Scientist: This site on the immunity protein Imm6, from Alphaproteobacteria, mixes acidic and polar side chains with a few hydrophobic ones. A binder has to cover the greasy parts while finding partners for the polar groups it takes out of water.

The target is: MTLRAELTALPPREQARRLTSVAASLVAKIEQSEPHAREAEAALAAIRAWGDGGHLTGRYFCDLIYSDDEHGTLRRLSEAAGKASEGAWNALTTTAMYVAWLVYQETGEPMPSDVNEVGEDSLDLLDEQLAKLG

The starting design, an 87-residue minibinder, is: MPKLPEDASPERRAAREELRREVERIAAEARRRLEAGEPFDPEQFRRDAARVKRMVLRFPPERNFNYLLYFFRTMRLLRERFARAAA

A model of the two together, with the target as the first chain:
């Protein structure tokens, strides 16, 4: 069963709860070569908090990923990552962006056009990324 | 646009160039619509995004999402211009 099929059968908050386990394993992989990866830990904490019923905004998630061109945290770190951690950074960034898409749908915030096009089919990307990591 | 690893195959290099050309084609059409006073076309953007996502699946899964973010970032500036023109 694909991630897309499994997750889209669940309510959005439950999807994020399931993705918390995925994000935690990705952070663990990053921290094998980058101890105390603060930005990765912040993404995990946000996903966990929202999945557990927290009141986070989609804007908050977007700021973790790319607040603007100078300060995009996950985007910059995933672009700069070395081979040991690049796959985990890539998958974590995909996960965070998918959760941002879920959050915007619930909060009624004006959804940015790029977030709007994340969609359920981005889980197909994540599925391939996780399969590569093993 | 994200760099490929130094050991990238010719196939991956061709796929990267193909993606660059497609993003430029999509952006050029959006600029044409904007300059012509035509409204943003959300259905066309969805179709373009779907093609870009399929192209991104052809890249190594270690870095493929940053190519999608490159597309999103490129298009964000254009969509902001459509929003200003509509105001």

Colleague: The structures are predictions, and each outcome comes from comparing modelled interfaces, with nothing measured.

Scientist: The first round changes the binder by Lys53Ala in helix 2, plus Phe65Val and Arg79Glu in helix 3. What happens?

Colleague: It is predicted to bind far worse than the start and cannot be placed reliably. Originally Lys53 forms a salt bridge with target Asp121, Phe65 rests on target Thr93, Thr94 and Met97, and Arg79 meets target Ser113. No single substitution can be blamed.

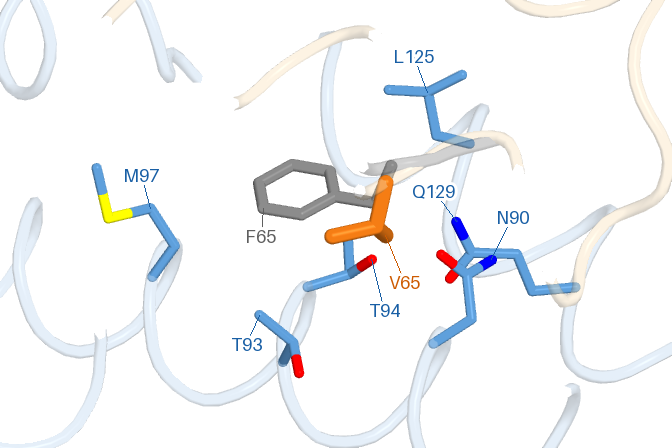
Phe65Val overlaid on the earlier pose, with the old side chain gray, the new one orange, and target residues including Thr93, Thr94 and Met97 blue. These views use one predicted model apiece and draw its polar contacts as dashes; some don't hold up in repeat predictions, and the text doesn't count them.

Scientist: What about Lys53Arg and Leu57Phe, with Arg63Tyr in the loop after helix 2?

Colleague: This too is predicted to bind far worse, with no clear docking position. Position 53 stays positive and Leu57, against target Leu125, grows bulkier, while tyrosine cannot replace Arg63's salt bridge to target Glu86. Any of these might contribute.

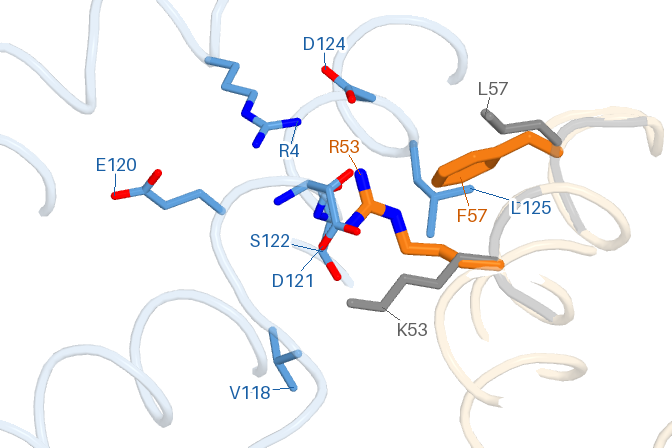
Lys53Arg and Leu57Phe overlaid on the earlier pose, near target Asp121 and Leu125.

Scientist: And Arg46Gln, Asn64Gly and Arg73Asn?

Colleague: Predicted binding is far worse, and the placement uncertain. In the start, Arg46 lies against target Glu117 and Arg73 near target Arg75. Asn64 hydrogen-bonds to target Asn90 and Gln129, so losing its amide is one possible cause.

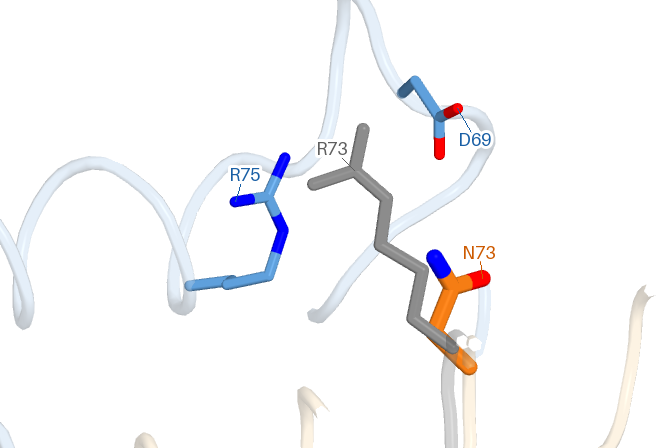
Arg73Asn overlaid on the earlier pose, near target Asp69 and Arg75.

Scientist: How do Phe45Met, Pro61Gly and Phe65Tyr fare?

Colleague: The variant is predicted to bind far worse, without a dependable pose. It removes a ring from target Ser113 and Glu117, probably loosens the binder's loop, and adds a hydroxyl to the ring facing target Met97. These effects cannot be separated.

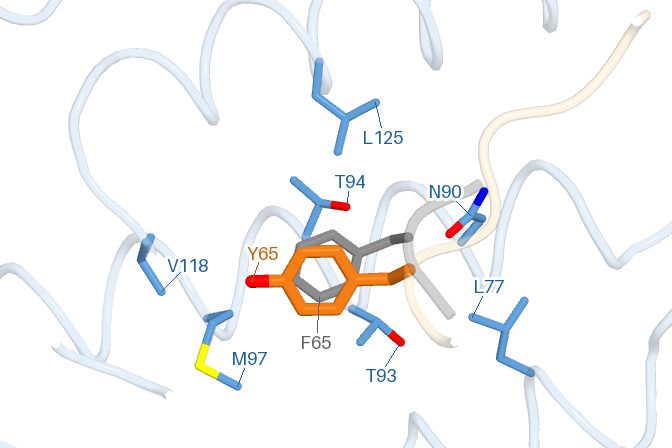
Phe65Tyr with target Thr93, Thr94 and Met97.

Scientist: Suppose Pro61Phe comes with Glu62Asp and Arg73Lys.

Colleague: Again the design is predicted to bind far worse, and its contacts are unresolved. Charges are preserved, but the loop trades proline for a bulky aromatic, and the acid that paired with target Lys132 gets shorter.

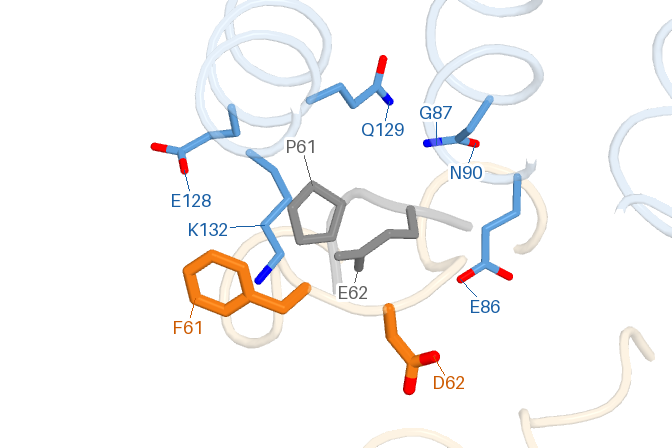
Glu62Asp and Pro61Phe overlaid on the earlier pose, near target Glu86, Gln129 and Lys132.

Scientist: What of Pro2Leu near the amino terminus, with Phe45Asn and Leu68Asp?

Colleague: Modelled binding is far worse, with no trustworthy arrangement. Pro2 only grazes target Glu79, as Leu68 does target Leu125. Losing Phe45's packing or adding an acid near an acidic surface could each hurt.

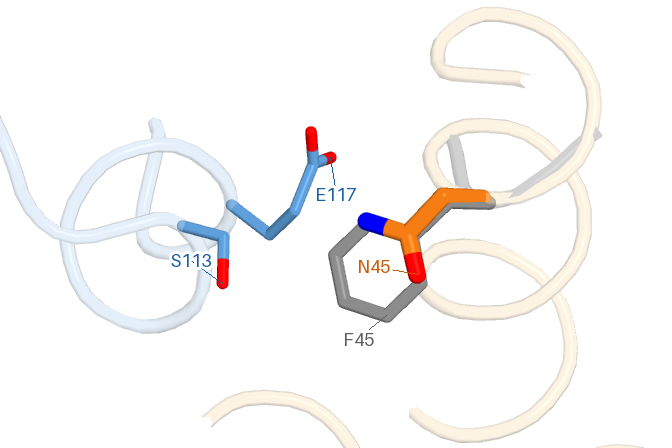
Phe45Asn overlaid on the earlier pose, beside target Ser113 and Glu117.

Scientist: And Pro61Ala alone?

Colleague: That is predicted to bind far worse, leaving no settled pose. Pro61 nestles against target Glu128, Gln129 and Lys132, and its backbone hydrogen-bonds to target Asn90. Its ring probably supplies both fit and loop shape, which would also be missing with glycine or phenylalanine.

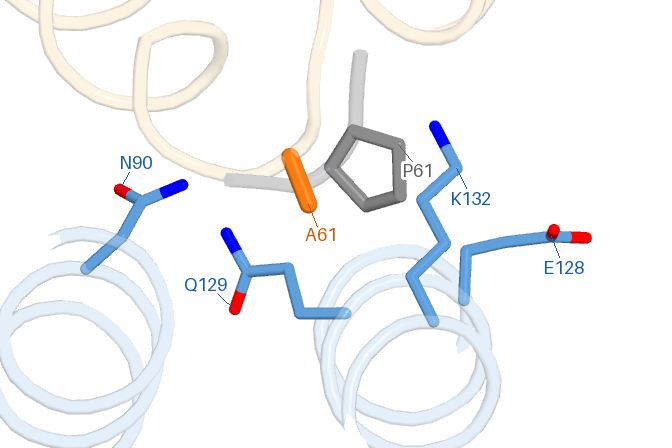
Pro61Ala with target Asn90, Glu128, Gln129 and Lys132.

Scientist: What does Lys3Pro do in the amino-terminal loop?

Colleague: It is predicted to bind far better and becomes the best design so far. Lys3 has no lasting target contact, proline merely brushes target Glu79, and binder Asn66 loses its packing there. The contacts don't explain the gain, though a stiffer loop might.

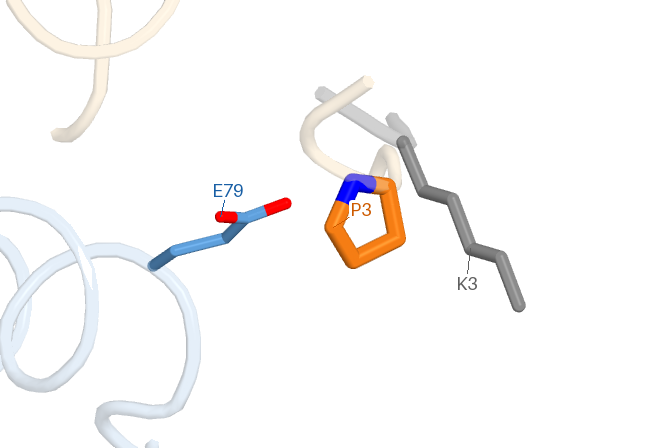
Lys3Pro beside target Glu79.

Scientist: Keeping Pro3, what about Asn66His in helix 3?

Colleague: Histidine is predicted to bind far worse. It keeps the hydrogen bond to target Ser78 and adds packing against target Glu79. Elsewhere, binder Lys53 gains contacts, but Phe45 leaves target Ser113 and Ala49 leaves target Glu117, suggesting that the larger residue shifts the binder.

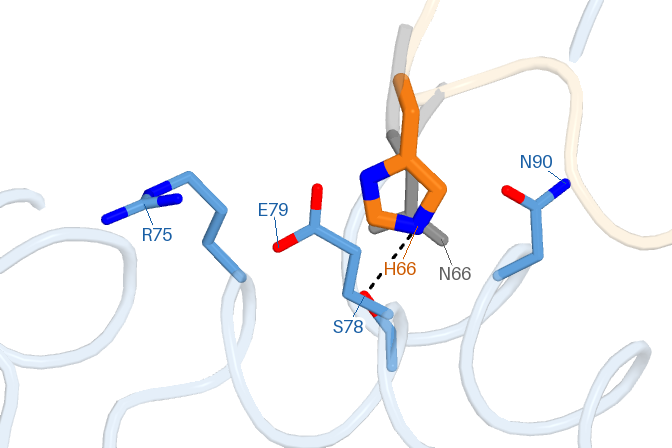
Asn66His with target Ser78 and Glu79.

Scientist: And Ala49His, in helix 2?

Colleague: This one is predicted to bind worse. Either residue touches target Glu117, but binder Phe45, Leu69 and Arg76 lose packing against target Ser113, Ile65 and Tyr66, respectively. There may be room only for a small side chain.

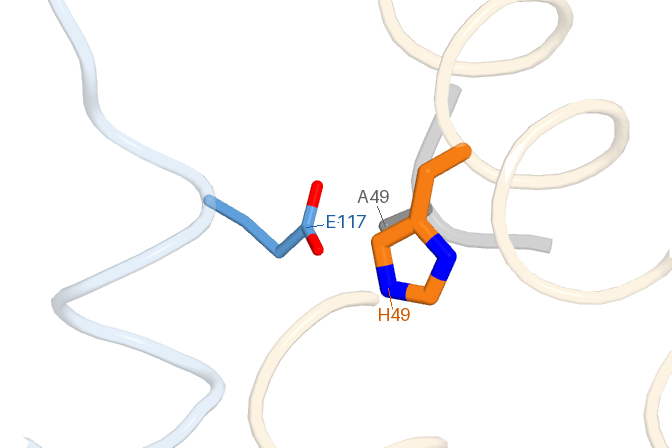
Ala49His beside target Glu117.

Scientist: How does Asn66Leu compare?

Colleague: It is predicted to bind worse than the best design so far. Leucine lies against target Arg75, Ser78 and Glu79 but gives up the hydrogen bond to Ser78. Taken with histidine, this suggests that both asparagine's size and its polarity matter.

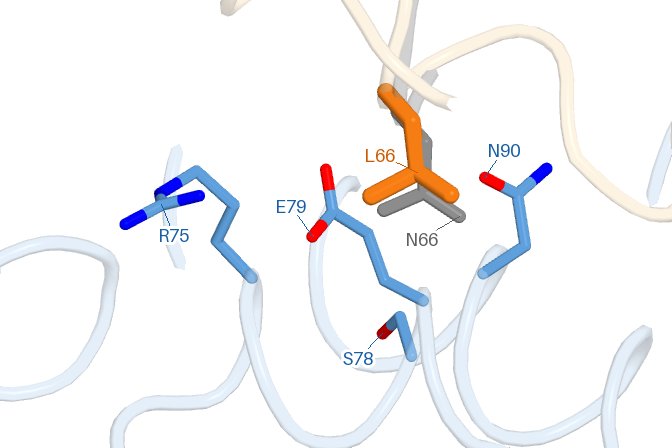
Asn66Leu with target Arg75, Ser78 and Glu79.

Scientist: What about Arg63Tyr by itself?

Colleague: The prediction is far worse binding, with no reliable placement. Arginine pairs with target Glu86 and hydrogen-bonds to the target backbone at Ser78, Glu79 and Ala81. A neutral ring presumably suits these oxygen-rich surroundings poorly.

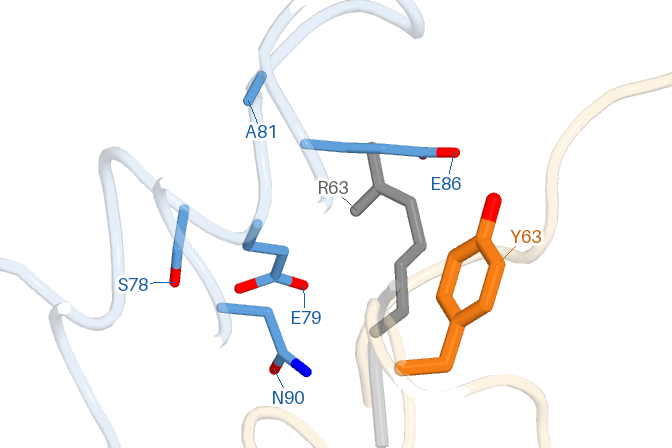
Arg63Tyr overlaid on the earlier pose, near target Ser78, Glu79, Ala81 and Glu86.

Scientist: And Arg79Glu by itself?

Colleague: It is predicted to bind far better and is carried forward with Pro3. Glutamate gives up arginine's salt bridge to target Asp114 and sits near that like charge. However, it keeps a hydrogen bond to target Ser113 and adds one to that residue's backbone, while binder Arg76 gains packing against target Pro112. That fit seems to outweigh the repulsion, and hints that the first round's loss came from its other substitutions.

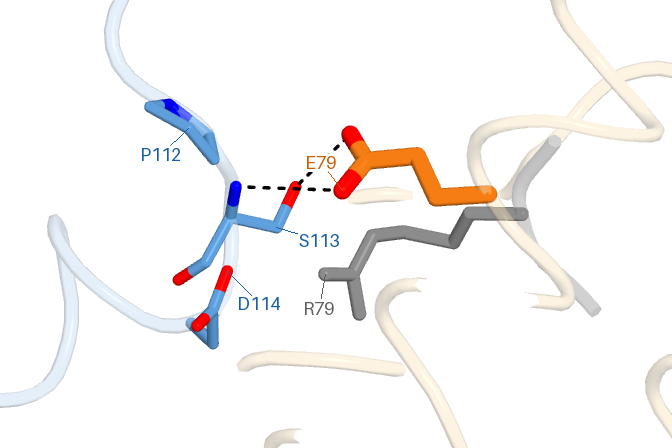
Arg79Glu with target Pro112, Ser113 and Asp114.

Scientist: Next come Pro2Gly, Arg12Glu in helix 1 and Arg81Glu in helix 3. What follows?

Colleague: Together they are predicted to bind better, and all are kept. Position 2 loosens its contact with target Glu79, while positions 12 and 81 have no persistent target contact before or after. Binder Asp7 gains a salt bridge to target Lys83, and Arg63 loses its hydrogen bonds to the target backbone. Which substitution helps is unclear.

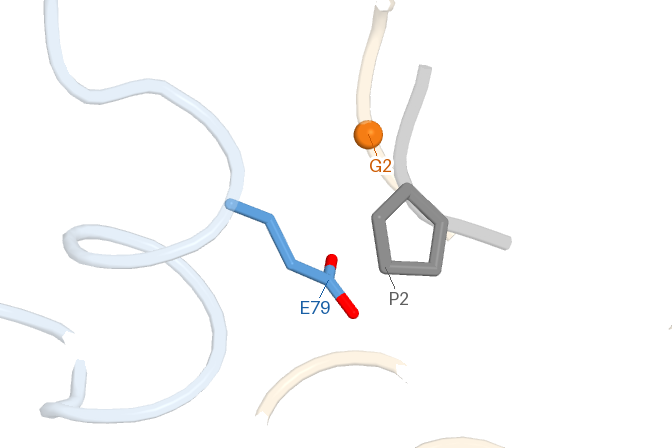
Pro2Gly beside target Glu79.

Scientist: What does Arg73Phe do in helix 3?

Colleague: It is predicted to bind about equally well, so arginine stays. Both side chains lie against target Tyr66 and Arg75. Phenylalanine loses a salt bridge to target Asp68 but also removes a like charge beside Arg75, and those effects may cancel.

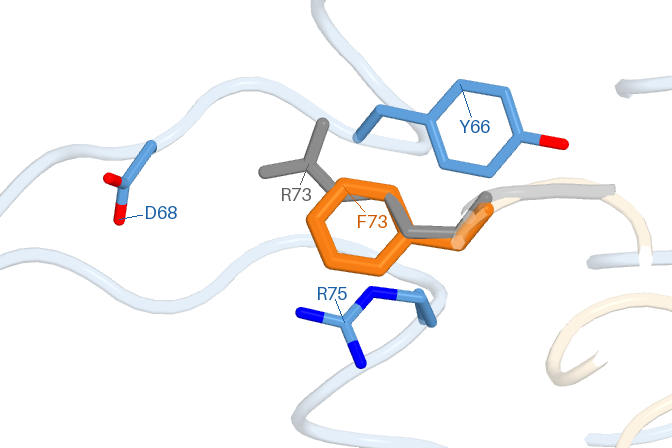
Arg73Phe with target Tyr66, Asp68 and Arg75.

Scientist: And Arg63Leu?

Colleague: With leucine, the design is predicted to bind far worse. The salt bridge to target Glu86 gives way to a glancing contact, and binder Asp7 loses its pairing with target Lys83. Since Arg63's bonds to the target backbone are already absent, its charge looks important, consistent with the tyrosine result.

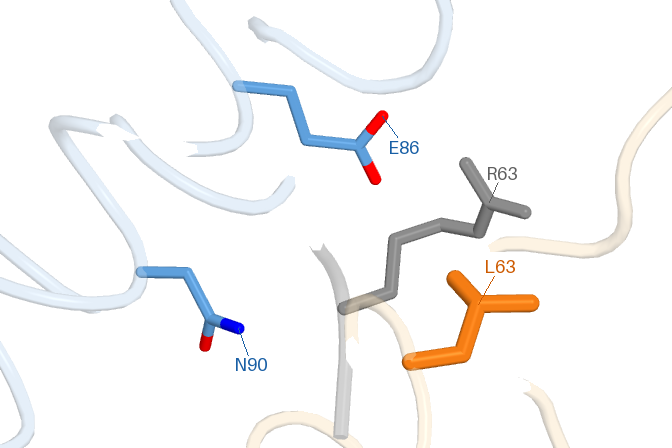
Arg63Leu with target Glu86 and Asn90.

Scientist: What about Phe65Trp?

Colleague: Predicted binding is essentially unchanged, so phenylalanine stays. Tryptophan keeps the backbone hydrogen bond to target Asn90 and the packing against target Thr93, Thr94 and Met97. It also reaches target Ser122 and Leu125, with no evident benefit.

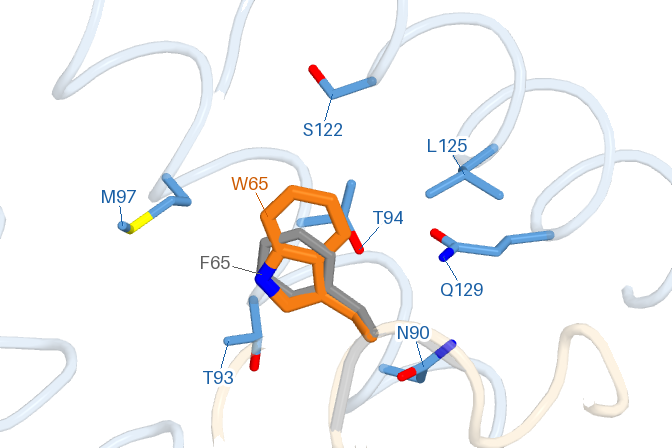
Phe65Trp with target Thr93, Thr94, Met97, Ser122 and Leu125.

Scientist: Which design is best overall?

Colleague: The one carrying Pro2Gly, Lys3Pro, Arg12Glu, Arg79Glu and Arg81Glu. It is predicted to bind far better than the start, with a confidently modelled interface.

Its sequence is: MGPLPEDASPEERAAREELRREVERIAAEARRRLEAGEPFDPEQFRRDAARVKRMVLRFPPERNFNYLLYFFRTMRLLEEEFARAAA

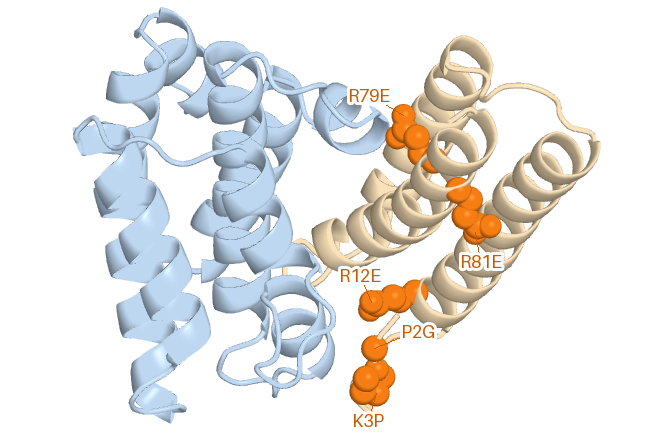
The whole final complex, with the target pale blue, the binder pale orange and side chains that differ from the start as orange spheres.

Scientist: So what does this target want from a binder?

Colleague: The predictions favor proline at binder position 61, arginine at 63 facing target Glu86, and a compact polar asparagine at 66 for target Ser78. They also favor a small residue at 49 against target Glu117, glutamate at 79 to hydrogen-bond with target Ser113, and proline at 3, despite its slight contact.

Binder Phe65, Leu69 and Phe72 cover target Met97, while Phe45, Lys53, Glu62, Asn64 and Arg76 add packing and polar contacts around them. Of these, only position 65 is changed alone, and it accepts tryptophan. Nearby, position 73 takes arginine or phenylalanine. The predictions argue against replacing Pro61, putting a neutral residue at 63, adding bulk at 49, or making 66 larger or hydrophobic.